# Designing a minibinder against a Porticoccus methyltransferase

The target is a class I SAM-dependent methyltransferase from Porticoccus.

Target sequence: MEFTPDRYEMLVRTEQTHFWFCARRSMVLELIRRFCPKPVETLADIGCGSGYNLTHLQTYGEHLVGIDRLVLLSPQMKTLAPDTQLIAGDVQELPLGNKSVDMMTSLDVLEHVDDHKMLRELSRTLKSNSILIITVPAQPWLWSNRDIQAGHKRRYTKTTLTQILEQAGFTIRYVNYYQFLLFPLVVISRFLWKKRQFQAYEENPGKITNHVLLKISMIENWLAKRGAKFPWGSSLVVVAQKC

Starting binder: MKLEKTITTEDGRTITVTLTEFEEDGDTIVRVEINLEGTGTLTFKFKRNPALSPSAFTLIDLGEVSEALLKDEEFYKNIFEILDIVIKFFKELA

A model of the two together, with the target as the first chain:
């Protein structure tokens, strides 16, 4: 993966404005409200990247912790709440004590690493009966050059994700596909249109297109909030509880 | 305590990663310095956070920030190796 200054700045800006990231964040916040209705003492975002999502988690935990190798390049340090801590770390060997965290999020991280090793660390560091929220890319048959460029090692099915979580000592509280409404466009583009055209549309949509895609994604989030379960989607979300 | 390691870039320059541990205002501070030969330095300050873990170091401040270094392509080509060195050093300090 070629990493340049311009690419890093684009990734940070994309996290803030891109429809996919905004919709994922909104979905995750709703799941937090549902499964952890009272603020916890320590909330950790494992693989936090720039730390941007931590700026939206302030009301859900008294102490926020972000862990990532890239924390050294974080532009968010000055905008984070006073009780938020950025820690440089390897998600496969967390610099966290046993049973030290009351709730965790890990959003599109597991696919980049040895997932069994990482899940053992999440299990070790999470307190009993605590909630873990994970998102990952779904549908192995969707594998493409985008996954290679992203540094992905795998994509998951509902079954493979829930099995490895259960093997690591978690009970599944919620699982759903997301980006379901936009899924047919992704599939059609792969088989009927030039791959390059669709990749540009997904990676860097214009403002109007991004707004429309966000609205569609937010309608989907509303349906899921009302109980909808989707049979397919380009991504998966799981709410797991440590036994 | 001081830990140091170097990387040679493709264009022959040296990247030096240095961690220095010292006391400041009752806290144990670790300064991380990343220098690219002839270009500049990035400096970061971390604080030990033993309440989380003996190996936890929280980023608390930035020191010197070289604009020339942040624009240098050889820095970014080696960024993940630099980060791995820093993480390894934190484990050694723990």
């Amino acid at each position: 993966m070629e990493f340049t200054p311009d690419r890093y700045e684009m990734l940070v800006r994309t996290e803030q404005t891109h429809f996919w990231f905004c919709a994922r964040r909104s979905m995750v916040l709703e799941l937090i409200r549902r499964f952890c209705p009272k603020p916890v003492e320590t909330l950790a975002d494992i693989g936090c990247g720039s730390g941007y999502n931590l700026t939206h988690l302030q009301t859900y935990g008294e102490h926020l912790v972000g862990i990532d190798r890239l924390v050294l390049l974080s532009p968010q340090m000055k905008t984070l709440a006073p009780d938020t801590q950025l820690i440089a770390g390897d998600v496969q060997e967390l610099p966290l004590g046993n049973k030290s965290v009351d709730m965790m999020t890990s959003l599109d991280v597991l696919e980049h690493v040895d997932d069994h090793k990482m899940l053992r660390e999440l299990s070790r560091t999470l307190k009993s009966n605590s909630i873990l929220i994970i998102t990952v890319p779904a549908q192995p048959w969707l594998w493409s050059n985008r996954d290679i460029q992203a540094g992905h090692k795998r994509r998951y099915t509902k079954t493979t994700l829930t099995q490895i979580l259960e093997q690591a000592g978690f009970t599944i509280r919620y699982v759903n596909y997301y980006q379901f409404l936009l899924f047919p466009l992704v599939v059609i583009s792969r088989f009927l249109w030039k791959k390059r055209q669709f990749q540009a549309y997904e990676e860097n949509p214009g403002k109007i297109t991004n707004h429309v895609l966000l609205k569609i994604s937010m309608i989907e989030n509303w349906l899921a909030k009302r109980g909808a379960k989707f049979p397919w989607g380009s991504s998966l979300v799981v709410v797991a509880q440590k036994c | 305590m001081k830990l140091e390691k170097t990387i040679t870039t493709e264009d022959g320059r040296t990247i030096t990663v240095t961690l220095t541990e010292f006391e400041e205002d009752g806290d144990t501070i670790v300064r991380v310095e990343i220098n690219l030969e002839g270009t500049g330095t990035l400096t970061f300050k971390f604080k030990r956070n033993p309440a989380l873990s003996p190996s936890a170091f929280t980023l608390i401040d930035l020191g010197e920030v070289s604009e020339a270094l942040l624009k240098d392509e050889e820095f970014y080509k080696n960024i993940f190796e630099i980060l791995d060195i820093v993480i390894k050093f934190f484990k050694e300090l723990a």

All structures and binding effects here are model predictions, not experimental findings.

## The binder's second helix and fourth strand

Per the model, tryptophan in place of the binder's Phe90 probably lowers affinity. Either ring rests against the target's Ala88, so the extra bulk finds no new partner. Elsewhere, the binder's Phe80 loses its contact with the target's Arg69.

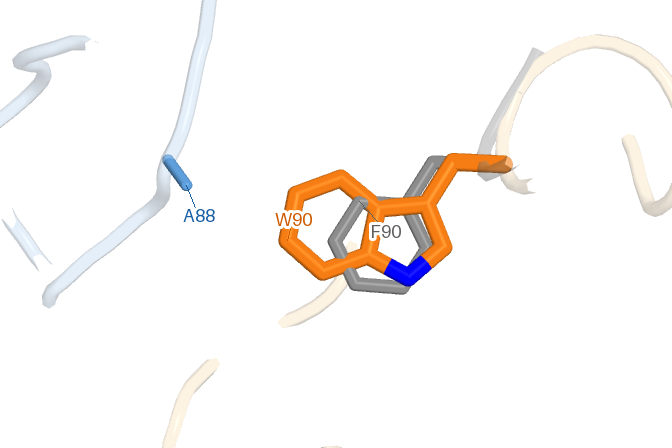
Tryptophan in place of Phe90 beside the target's Ala88, with the old side chain gray, the new one orange and target residues blue. Throughout, dashed lines are the polar contacts of just the one model drawn; the text goes by what most predictions agree on, which may be fewer bonds.

A variant combining histidine in place of Tyr76 with the same Trp90 is predicted to bind less tightly than the starting sequence. Tyr76 normally covers the target's Phe3, Thr4 and Pro5, but this variant cannot be placed reliably, so histidine's part is unclear.

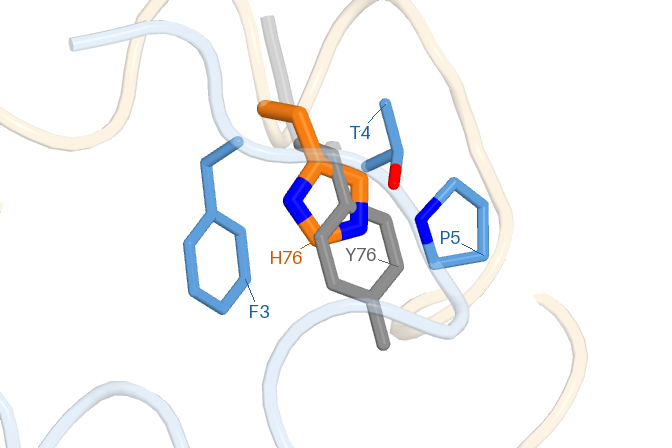
Histidine in place of Tyr76, with the target's Phe3, Thr4 and Pro5.

If alanine is introduced in place of Phe44, the prediction is a large improvement in binding. The phenylalanine on strand 4 presses against the target's Leu72, which alanine only grazes, and the binder's Leu59 now reaches the target's Val71. The ring may have been crowding this hydrophobic patch. This variant becomes the parent sequence for the next changes.

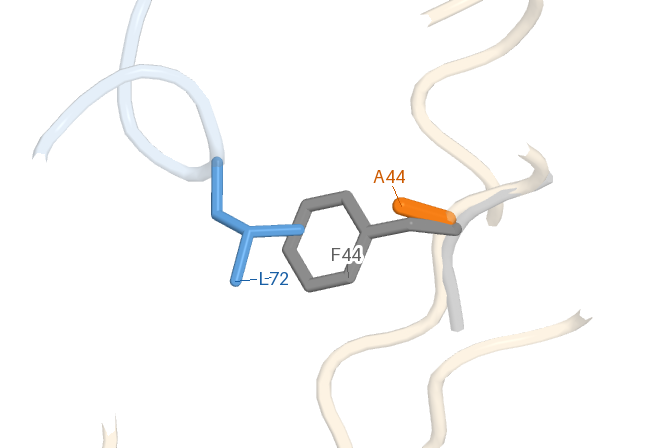
Alanine in place of Phe44, with the target's Leu72.

Once methionine takes the place of Lys77 on helix 2, expected affinity is about the same. Lysine only skims the target's Glu2 and Phe3, and methionine skims Phe3, so the charge seems to contribute little. The parent sequence stays.

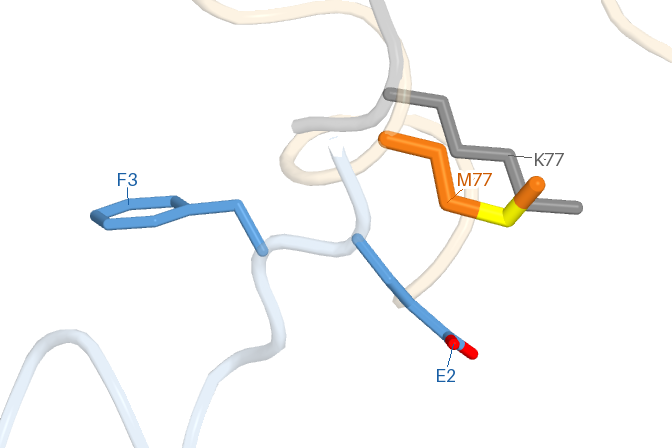
Methionine in place of Lys77, with the target's Glu2 and Phe3.

## The binder's loop and fifth strand

With glutamine in place of Leu52, the binder plausibly has similar predicted affinity. This loop residue loses the target's Val65 but keeps its contact with Leu96 and its backbone hydrogen bond to Gly97. That bond needs no particular side chain, which may explain the tolerance.

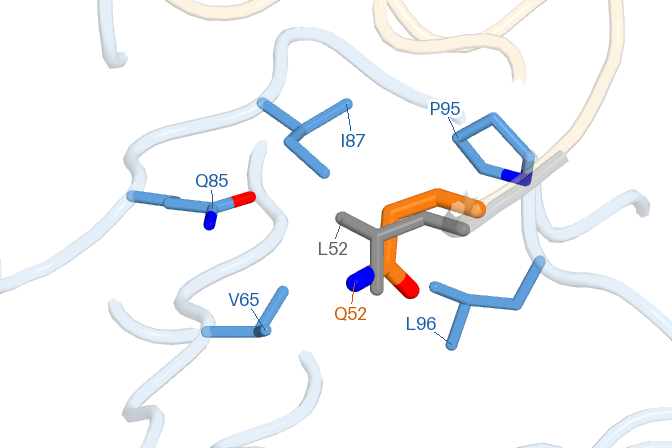
Glutamine in place of Leu52, with the target's Val65, Ile87 and Leu96.

Phenylalanine in place of Leu62 probably leaves modelled affinity about where it is. Leucine on strand 5 hardly reaches the target, while the ring meets its Leu72, Ser74 and Pro75. The binder's Leu59 loses the target's Met77, however, so gains and losses may cancel.

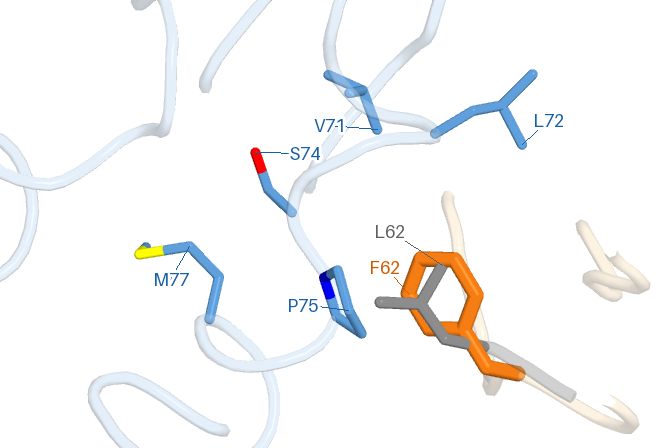
Phenylalanine in place of Leu62, with the target's Leu72, Ser74 and Pro75.

A variant with isoleucine in place of Ser55 and tyrosine in place of Ala56 is predicted to bind far less tightly than the parent sequence. Tyrosine leans on the target's Pro95, but isoleucine finds no stable partner. The binder's Leu52 loses both the target's Val65 and the backbone bond to Gly97. The added bulk may displace the loop, though neither change can be blamed alone.

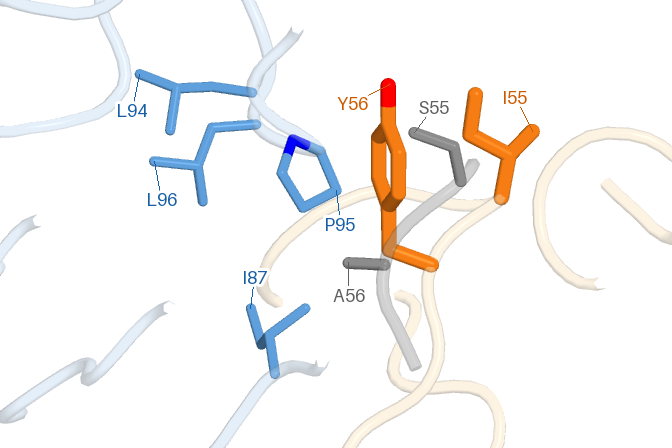
Isoleucine in place of Ser55 and tyrosine in place of Ala56, near the target's Ile87 and Pro95.

## Along the second helix and fifth strand

If isoleucine goes in place of Leu62 and methionine in place of Leu83, computed binding improves. Position 62 stays at the fringe. On helix 2, methionine keeps leucine's contacts with the target's Arg69 and Leu72 but gives up Leu70. The binder's Ile79 picks up that residue, and its Leu42 reaches the target's Leu72.

Flexible methionine may let its neighbors settle, but the credit belongs to the pair. Both changes enter the parent sequence.

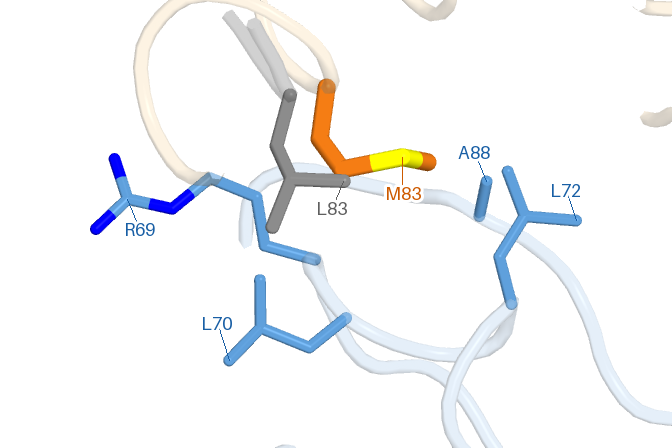
Methionine in place of Leu83, with the target's Arg69, Leu70 and Leu72.

Once aspartate stands in place of the binder's Glu73, predicted affinity is essentially unchanged. Both acids only brush the target near Pro5, so shortening this helix residue has little to disturb.

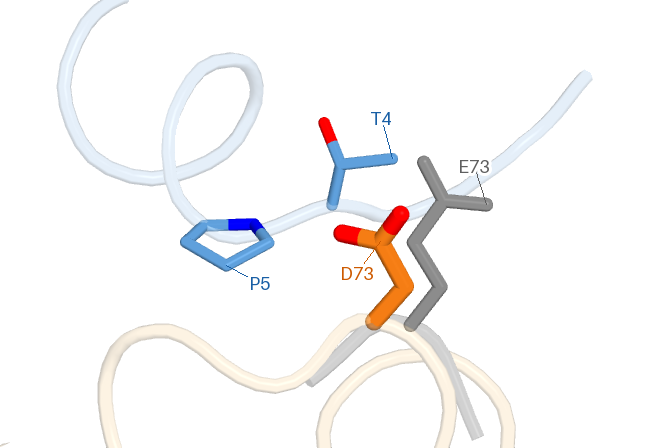
Aspartate in place of Glu73, with the target's Thr4 and Pro5.

With serine in place of Thr58, the binder is expected to hold the target about as well. Both hydroxyl-bearing residues touch the target's Gln85 and hydrogen-bond to it, so threonine's methyl group on strand 5 appears dispensable.

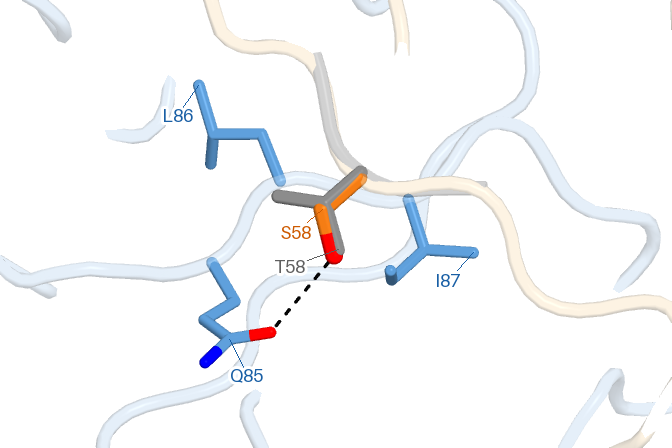
Serine in place of Thr58, with the target's Gln85, Leu86 and Ile87.

Per the model, asparagine in place of Tyr76 probably makes little difference to affinity. Tyrosine spans the target's Phe3, Thr4, Pro5 and Tyr8, whereas asparagine keeps only Phe3. The contacts do not explain why losing so much costs so little.

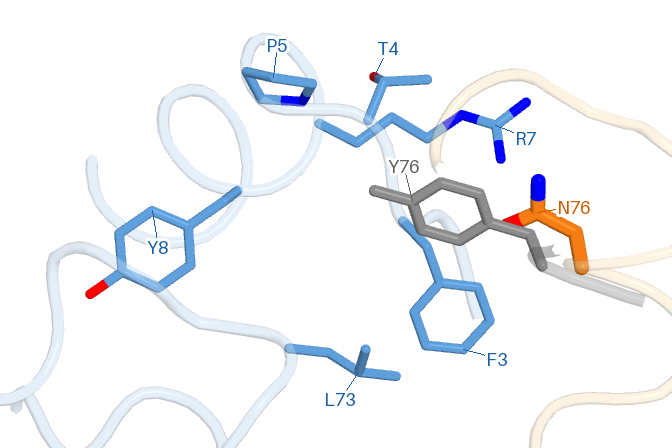
Asparagine in place of Tyr76, with the target's Phe3, Thr4, Pro5 and Tyr8.

## Around the target's Glu93 and Pro95

Taken alone, phenylalanine in place of Ser53 may well give predicted binding as tight as the parent sequence's. The ring keeps serine's contacts with the target's Pro95 and Leu96 and adds Gly97. The binder's Leu52 loses its hold on the target's Val65 and Gly97, perhaps offsetting the gain.

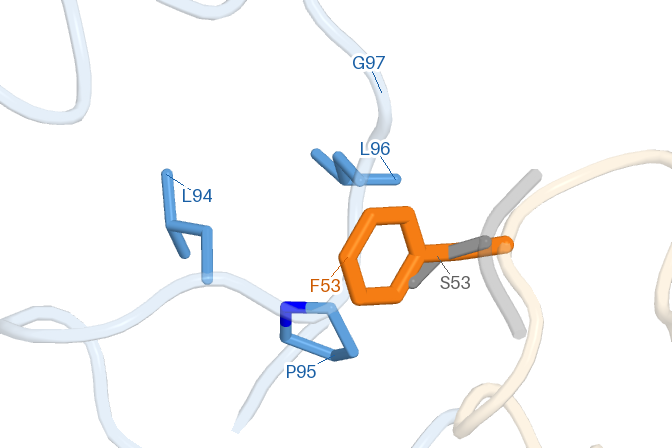
Phenylalanine in place of Ser53, with the target's Pro95, Leu96 and Gly97.

If arginine is introduced in place of Lys91, no real change in binding is predicted. Both form a salt bridge from helix 2 to the target's Glu93. Arginine also lies against that residue and hydrogen-bonds to its backbone, but either positive charge seems sufficient.

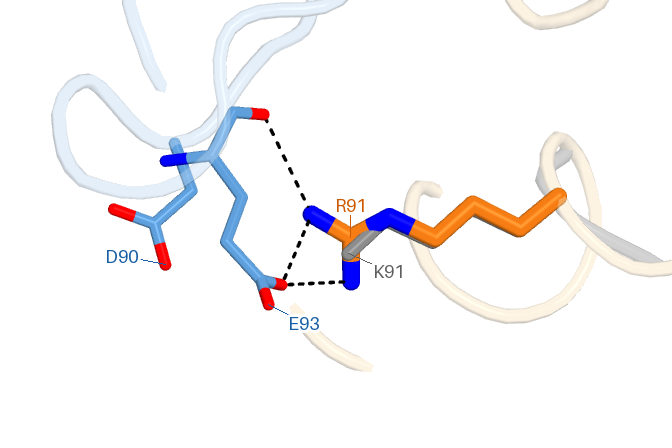
Arginine in place of Lys91, with the target's Asp90 and Glu93.

Once aspartate is in place of Ser55, computed affinity stays about level. It meets the target's Pro95 more closely than serine does, but a carboxylate probably gains little from a nonpolar ring.

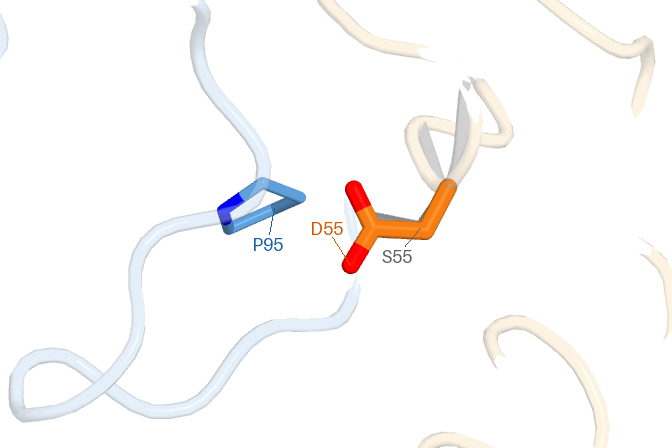
Aspartate in place of Ser55, with the target's Pro95.

## The binder's strands and first helix

With threonine in place of Ile62, modelled binding is plausibly the same. Isoleucine grazes the target's Leu72, Ser74 and Met77, and threonine grazes only Pro75. This tolerance hints that Met83 mattered more in the earlier pair.

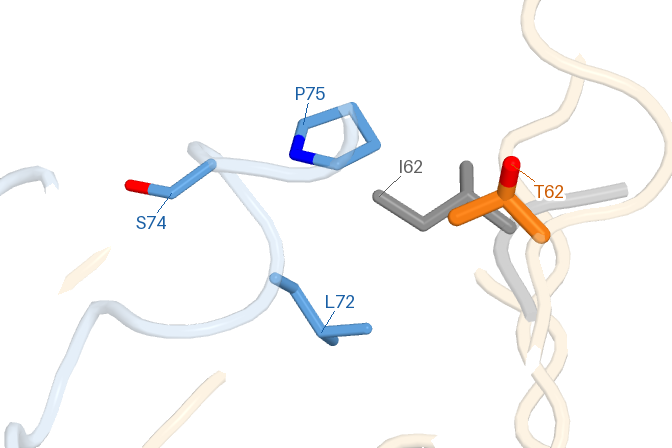
Threonine in place of Ile62, with the target's Leu72, Ser74 and Pro75.

Glutamate in place of the binder's Leu70 probably does not alter predicted affinity much. Either side chain on helix 1 makes only glancing contact with the target's Pro5, so the new charge likely stays outside the interface.

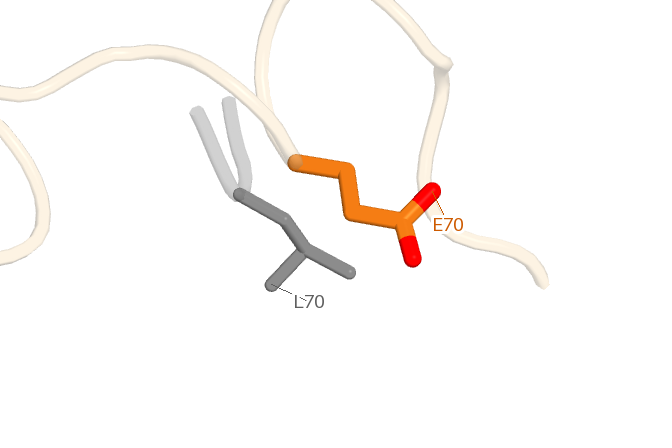
Glutamate in place of the binder's Leu70, with no target residue near enough to draw.

Taken alone, the variant with alanine in place of Thr58 is expected to bind more tightly than the parent sequence. It gives up the hydrogen bond to the target's Gln85 but still touches that residue. The binder's Phe57 gains a backbone hydrogen bond to the target's Ala88, while Leu52 and Ala56 reach the target's Ile87 and Pro95, respectively.

Since serine brought no gain, shedding the hydroxyl may be what lets strand 5 sit better. Ala58 joins the parent sequence.

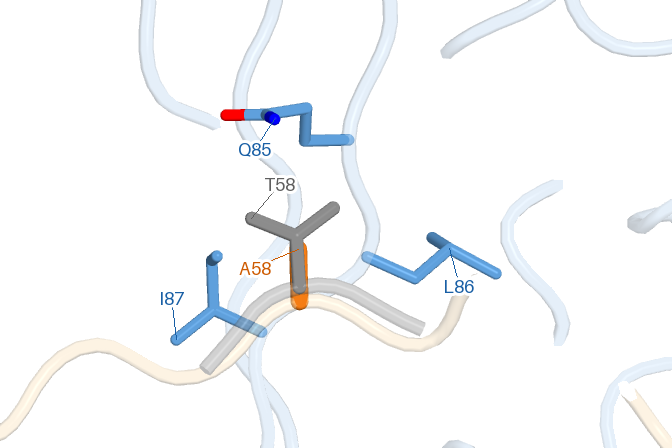
Alanine in place of Thr58, with the target's Gln85, Leu86 and Ile87.

If valine goes in place of Ala44 and asparagine in place of Ala58, the prediction is a large impairment. Valine restores firm contact with the target's Leu72, and asparagine still touches Gln85. But the binder's Phe46 loses the target's Leu72 and Ala88, and Phe57 loses its backbone bond to Ala88. Crowding at either site would fit the earlier results, and this variant cannot separate them.

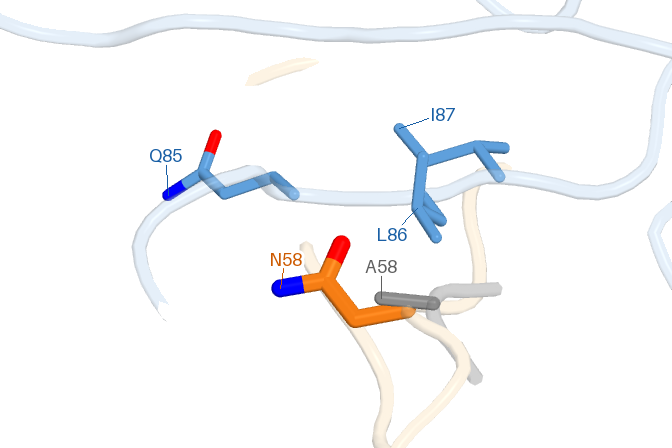
Asparagine in place of Ala58, with the target's Gln85, Leu86 and Ile87.

The best design carries Ala44, Ala58, Ile62 and Met83. It is predicted to bind far better than the start, and its modelled interface is a confident one.

Final binder: MKLEKTITTEDGRTITVTLTEFEEDGDTIVRVEINLEGTGTLTAKFKRNPALSPSAFALIDIGEVSEALLKDEEFYKNIFEIMDIVIKFFKELA

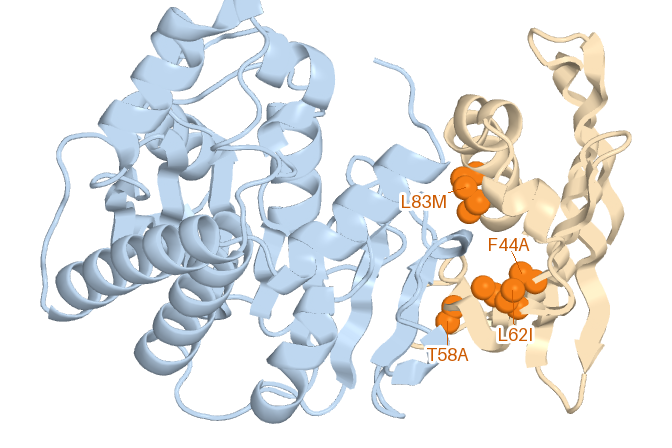
The final complex, with the target pale blue, the binder pale orange and side chains that differ from the start as orange spheres.

## What this target wants

The predictions favor hydrophobic side chains around the target's Leu70 to Leu73, supplied by the binder's Leu42, Phe46, Leu59, Ile79, Phe80 and Met83. Backbone hydrogen bonds join the binder's Leu59, Phe57 and Leu52 to the target's Leu86, Ala88 and Gly97, respectively. Alanine is favored at binder positions 44 and 58, apparently because it leaves room for this fit.

The binder's acidic Asp84 pairs with the target's Arg69, though no variant tests it, and lysine or arginine at binder position 91 suits the target's Glu93. Binder positions 52, 53, 62, 70, 73 and 77 tolerate the changes tried, as does position 76 with asparagine.

The predictions argue against phenylalanine at binder position 44, tryptophan at 90, and enlarging 55 and 56 together or 44 and 58 together. On this surface, making room is often favored over adding contact.